Designing a minibinder against the bacterial toxin RelE

The target is the bacterial addiction module toxin RelE.

Target sequence: MRLIGKEPLYDFMNKYSDSRSQIESWIAEVEETVWQTPHELKCRYSSASIIGGQNVVFNICGNKYRLWVKTTYKIGVVLIKKIGTHDEYIKWNIR

Starting binder sequence: QSEPAIPRAMLDTLLRLQALGEPELTSIIAEAAIDAADEPNGEGEDADEIEAAAARYKATDPRAIARLKRFRDVISGVPKYARLKRVIDKVL

Here is the predicted structure of the unmutated complex.
Amino acid sequence: MRLIGKEPLYDFMNKYSDSRSQIESWIAEVEETVWQTPHELKCRYSSASIIGGQNVVFNICGNKYRLWVKTTYKIGVVLIKKIGTHDEYIKWNIR
Amino acid sequence: QSEPAIPRAMLDTLLRLQALGEPELTSIIAEAAIDAADEPNGEGEDADEIEAAAARYKATDPRAIARLKRFRDVISGVPKYARLKRVIDKVL
């Protein structure tokens, strides 16, 4: 998949250094993988929440952090929407 | 043109805009492109928000403008991409 808008991820792992290893692993894996369906994504990231056909929320460091992306399997693009703590996540309007 | 040709042109356009250092423009176009790829008519819940963001944004880099004009031509007259075309029109 091709990642668009990675800058917030680098900023976040600088601010929350305990997240760096899992964010870097997530980036490397997503950029090396092509998911053709939501099922393939869920096979790899079983705890991810798929909200509608294109919104996905990943867990980072267990339940501590949330990563919201929009994606389409037809063009292989993952757009970074937001990354944050759980308390920030409950305020997001995911649509 | 075939459906596979448009998705590739869409990806190449997004990657070019990102390489030009246009993060806000890239995000606006990417979100509209993602919706267009998966939505049959582009009437998603976030359609008004995306068009409003596009209306507030003005592309200024001539290289980004030229690339968007080329991509707009590729998708012109394709009903599936009509909303994406409107988003591109608003940033130009």

Every structure and outcome here is a computed prediction, with no laboratory measurement of binding behind it.

What happens with A30→I, in the binder's second helix? The variant ranks far worse than the starting design, which remains our template, the best design so far. Alanine rests against target L79. Isoleucine also reaches target I4, but binder D35 loses its salt bridge to target K70, and binder I34 loses touch with target V77. The extra bulk probably disturbs how the helix sits.

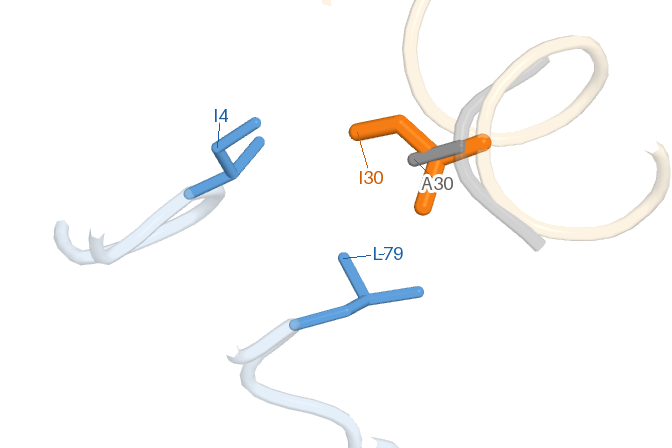
A30→I with target I4 and L79, showing the old side chain in gray, the new one in orange and target residues in blue. Here and below, any dashes link polar atoms that lie close in one sampled model; the text counts only contacts that most of the models share.

How does I34→L fare, one turn along that helix? Predicted affinity falls. Isoleucine lies against target Q54, K70, T71, T72, V77 and L79. Leucine gains a backbone hydrogen bond to Q54 but no longer nestles against Q54 or T71. The two side chains are equal in size and similarly hydrophobic, so the branching pattern seems to matter.

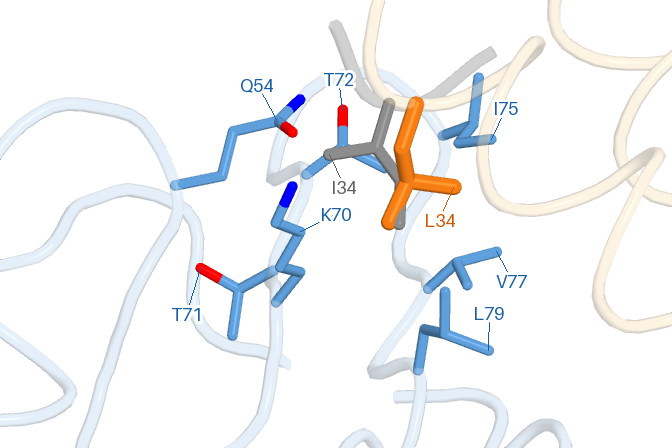
I34→L among target Q54, K70, T71, T72, V77 and L79.

What about reversing a charge in a binder loop, with E45→R? The change is predicted to be harmless but no help, and the template stays. Both side chains only graze target R95, perhaps too lightly for charge to count.

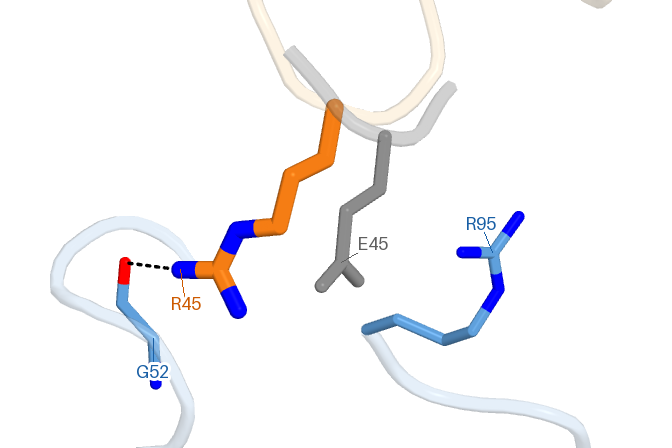
E45→R near target G52 and R95.

Suppose the second helix takes E31→D? The calculation favors it, and this variant becomes the template. Aspartate keeps glutamate's salt bridges to target K70 and K81 and its contact with target L79, and adds a backbone hydrogen bond to K70. Being one carbon shorter, it may let the helix settle closer while still pairing with the lysines.

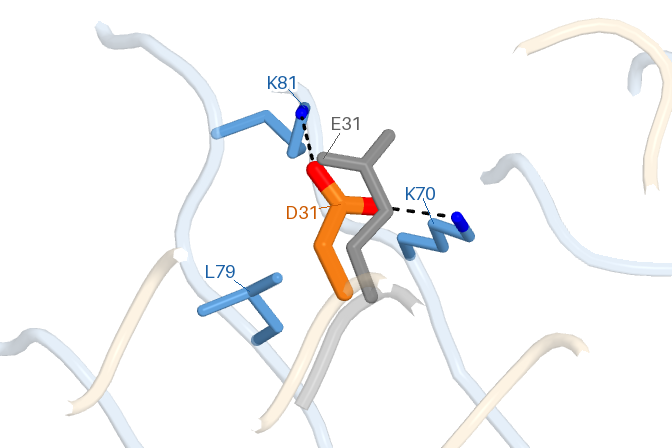
E31→D with target K70, L79 and K81.

With D31 now in the binder, what does I34→L do? It ranks worse than the template. The backbone hydrogen bond to target Q54 is present either way, but leucine gives up close packing with target Q54 and L79. Shape again appears to favor isoleucine.

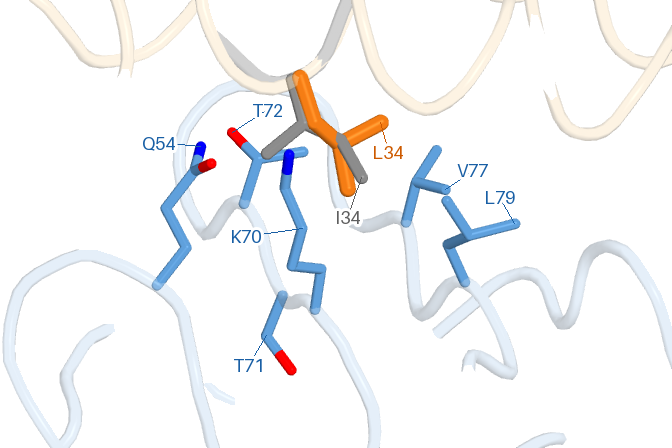
I34→L in the D31 binder, with target Q54, K70, T71, T72, V77 and L79.

Where does D38→R, farther along the second helix, take us? By the model, this variant is less likely to bind. Aspartate touches target Q54 and hydrogen bonds to target T72, whereas arginine keeps only the Q54 contact. Binder E39 gains a salt bridge to target K74, but binder D31 loses its backbone hydrogen bond to target K70, and binder D35 its salt bridge there. A long, positive side chain seems a poor fit beside these lysines.

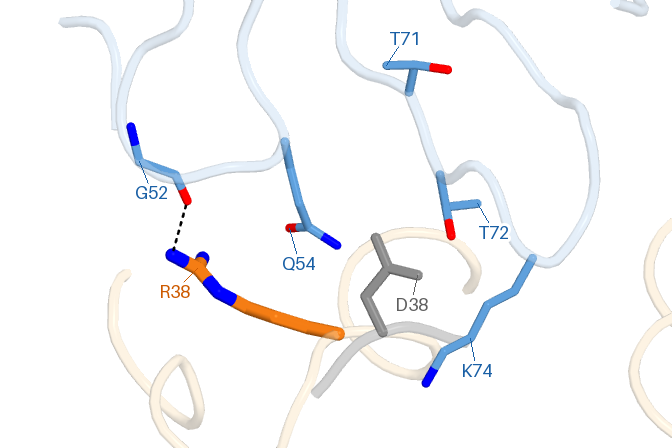
D38→R with target Q54, T71, T72 and K74.

And if the binder carries D31→Y? Predicted affinity falls sharply. Tyrosine still leans on target K70 and L79, but the salt bridges to target K70 and K81 vanish, along with the backbone hydrogen bond. Binder D35 also loses its pairing with K70. A large neutral ring apparently cannot stand in for a compact acid.

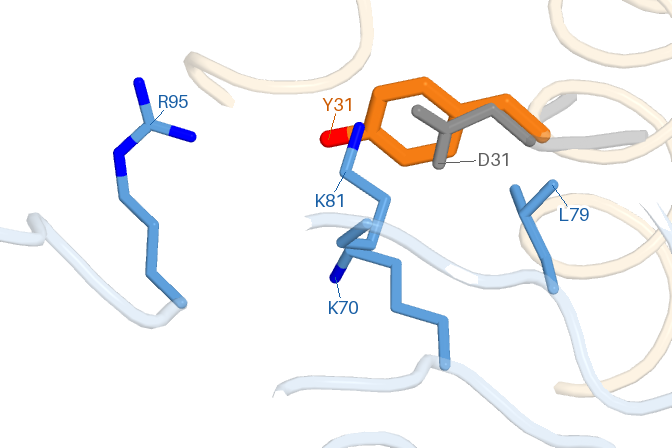
D31→Y with target K70, L79, K81 and R95.

What does the model make of I34→N in the second helix? It strongly disfavors the change. Asparagine hydrogen bonds to target T72 and the backbone of target T71, yet abandons isoleucine's contacts with target V77 and L79. Binder D31 and D35 also lose interactions with target K70. The new hydrogen bonds probably cannot repay the loss of hydrophobic burial.

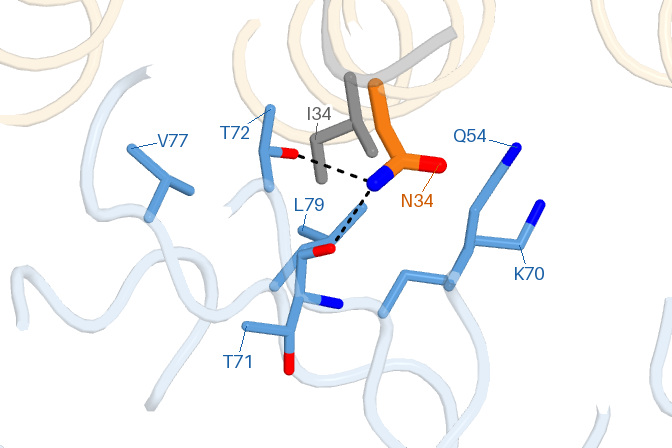
I34→N among target Q54, K70, T71, T72, V77 and L79.

In the binder's third helix, what follows from E49→D? The ranking is about the same, so E49 stays. Aspartate loses glutamate's packing against target R95 but preserves the salt bridge, suggesting that either acid can do this job.

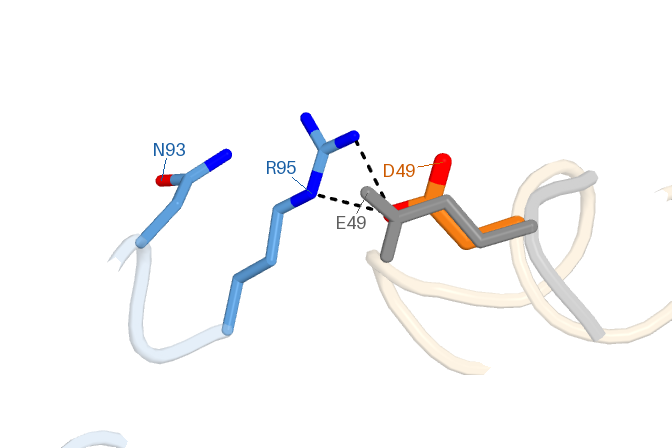
E49→D beside target N93 and R95.

Back in the second helix, how does D38→N turn out? It is predicted to be helpful, and joins D31 in the template. Asparagine retains the hydrogen bond to target T72 and adds others to target Q54 and the backbone of target T71, although binder I34 lets go of Q54. An amide can donate hydrogen bonds as well as accept them, which a carboxylate cannot, and that plausibly suits this polar patch.

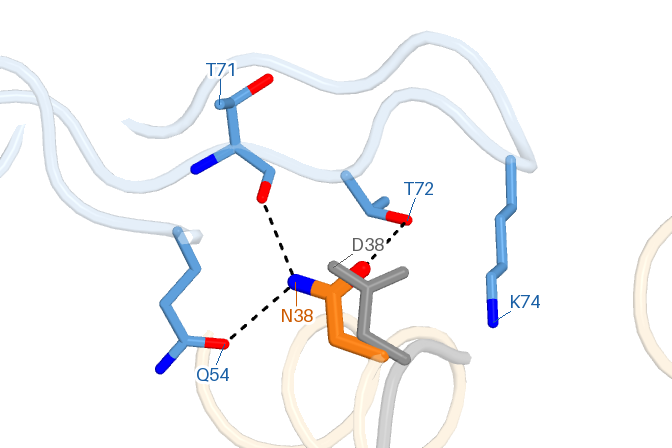
D38→N with target Q54, T71, T72 and K74.

What comes of R67→I, in the binder's fourth helix? Predicted affinity holds about level, and the change is not kept. Neither residue makes lasting contact with RelE, which may be why removing the charge matters so little.

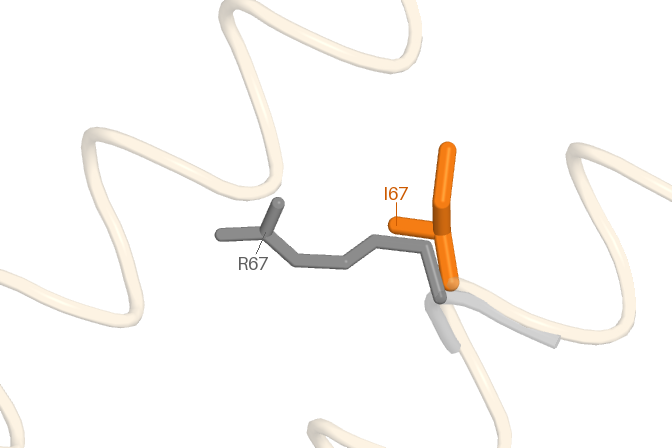
R67→I, with no target residue near enough to draw.

How about F71→L, in the same helix? The calculation has no clear preference, so the template stands. Neither side chain engages the target. Elsewhere, binder L14 gains contact with target V77 while binder P23 parts from target E7, with no evident net effect.

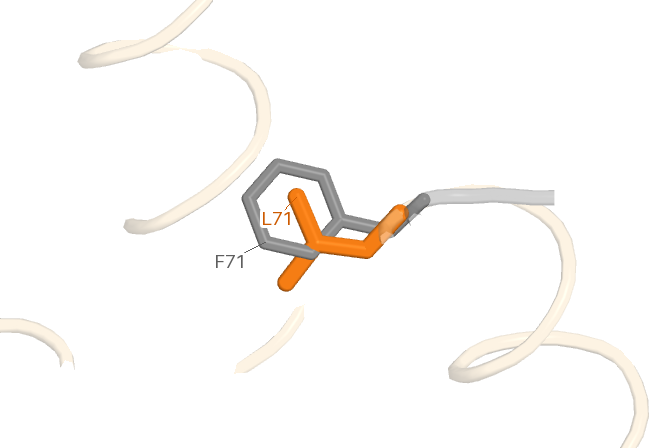
F71→L, with no target residue within drawing range.

What if the binder loop takes E45→P? This is predicted to be harmless, without improving on the template. Where glutamate only brushes target R95, proline sits against it and forms a backbone hydrogen bond. Added contacts, then, need not bring a better rank.

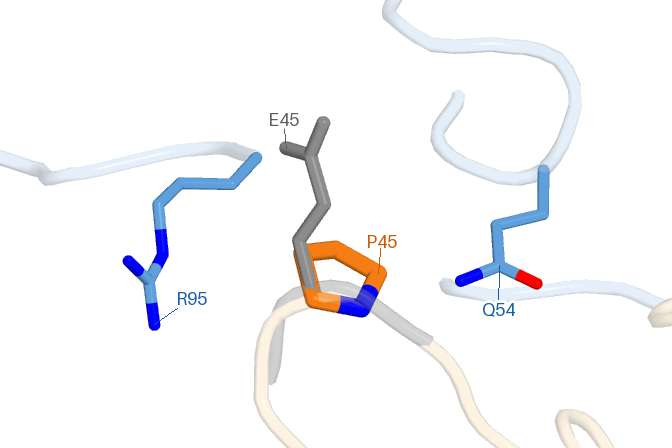
E45→P near target Q54 and R95.

In the binder's first helix, what is the effect of M10→W? It is predicted to be harmful. Methionine hardly reaches target I75, while tryptophan covers target T72, I75 and V77. However, binder I34 loses contact with target T71 and V77, so the ring may be intruding on surface that isoleucine fills better.

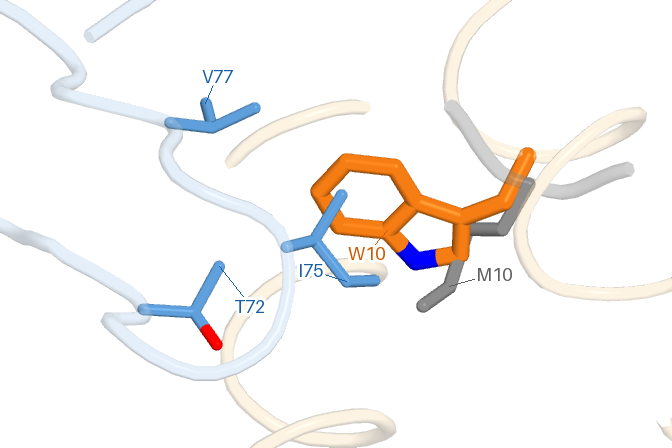
M10→W with target T72, I75 and V77.

How does E49→D rank now that the binder has N38? It comes out about even and is not adopted. Both acids form the salt bridge to target R95, so side-chain length again looks unimportant here.

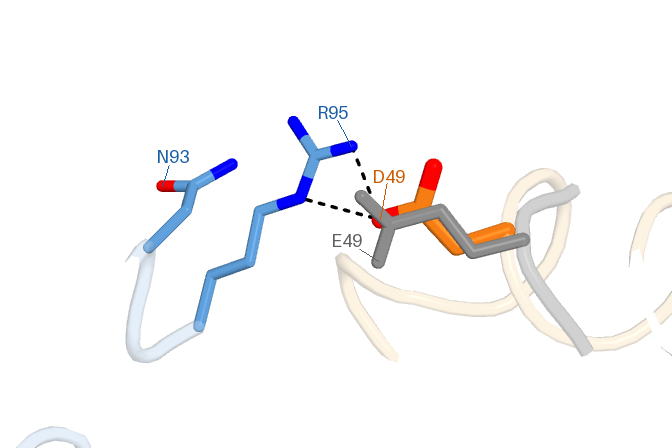
E49→D in the N38 binder, beside target N93 and R95.

What would you expect from D46→W, in the binder loop? The variant is far less likely to bind, by the model. Aspartate forms a salt bridge with target K70 and lies against target R95, whereas tryptophan finds no stable contact with RelE. Unlike its neighbor at position 45, this acid appears to be an anchor, though lost charge and added bulk cannot be told apart here.

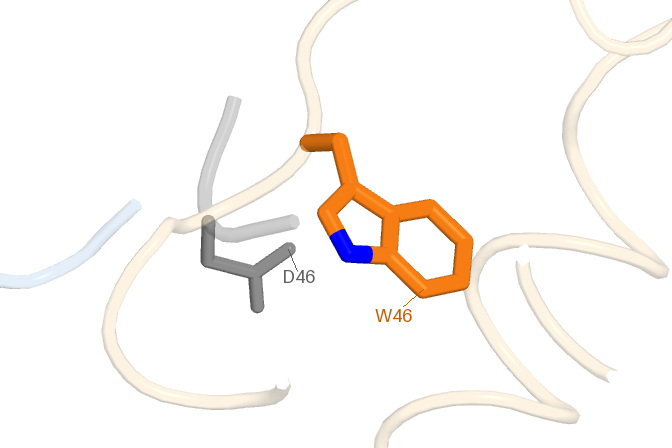
D46→W, with the old binder laid onto the new pose and no target residue close enough to draw.

Where does D31→S leave the second helix? The variant ranks worse. Serine keeps the backbone hydrogen bond to target K70 but loses the salt bridges to target K70 and K81 and the contact with target L79. Taken with the tyrosine result, this suggests that negative charge matters here and that small size alone is insufficient.

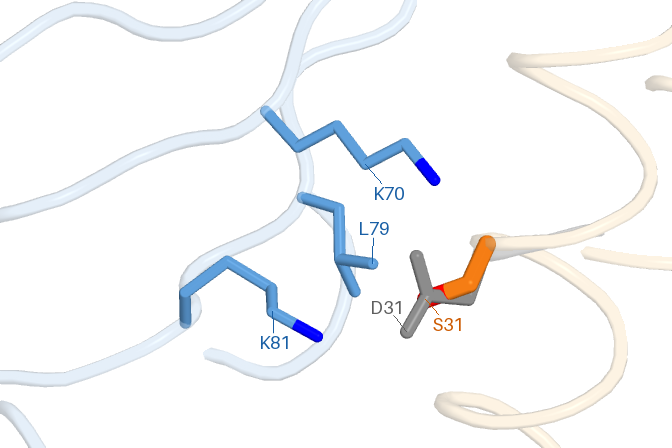
D31→S with target K70, L79 and K81.

What does A37→N do in that helix? Predicted affinity scarcely moves, and alanine stays. Asparagine maintains the contact with target T72 but drops the backbone hydrogen bond to target K74, which therefore seems dispensable.

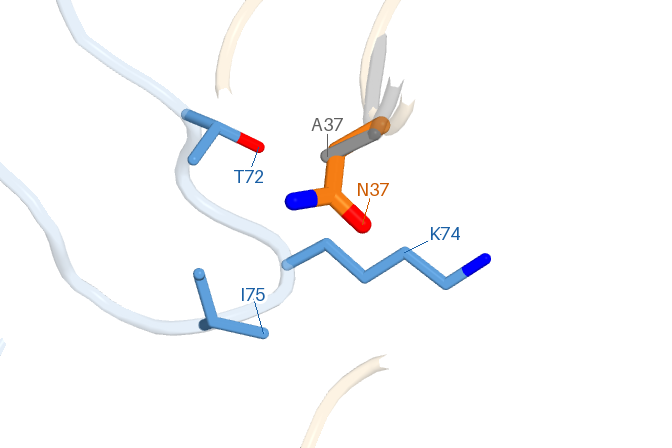
A37→N with target T72, K74 and I75.

How does the binder fare with A30→S? The calculation disfavors it. Like isoleucine before it, serine keeps target L79 and adds target I4. Binder L14 also reaches I4, while binder P23 loses target E7. Both replacements exceed alanine in size, suggesting a tight space, and serine's hydroxyl may also be ill suited to its hydrophobic neighbors.

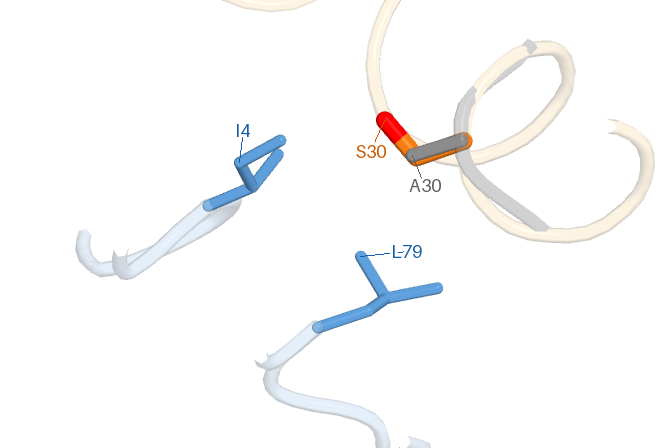
A30→S with target I4 and L79.

The best design overall carries E31→D and D38→N. It ranks far better than the starting design, and its interface is predicted with confidence.

Final binder sequence: QSEPAIPRAMLDTLLRLQALGEPELTSIIADAAIDAANEPNGEGEDADEIEAAAARYKATDPRAIARLKRFRDVISGVPKYARLKRVIDKVL

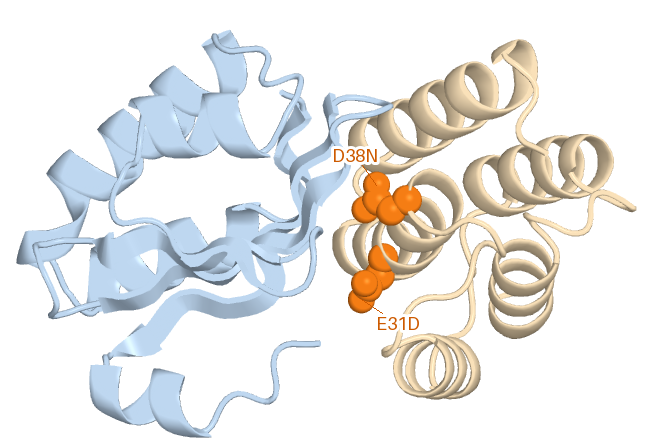
The whole final complex, with the target in pale blue, the binder in pale orange and the side chains changed by E31→D and D38→N as orange spheres.

So what does RelE want from a binder? The predictions favor an interface carried by the binder's second helix, lying against the target's strands. That helix does best with a small alanine at position 30 beside target L79, a short acid at 31 pairing with target K70 and K81, isoleucine at 34 covering target V77 and L79, and asparagine at 38 hydrogen bonding to target Q54, T71 and T72. Acids complete the modelled site: binder D35 and D46 pair with target K70, and either acid at binder position 49 pairs with target R95.

The predictions disfavor enlarging binder position 30, removing the acid at 31, putting leucine or asparagine at 34, arginine at 38, or tryptophan at 10 or 46. Binder positions 37, 45, 67 and 71 tolerate the changes tried. Throughout, they favor side chains that match the local shape and charge over those that simply touch more of the target.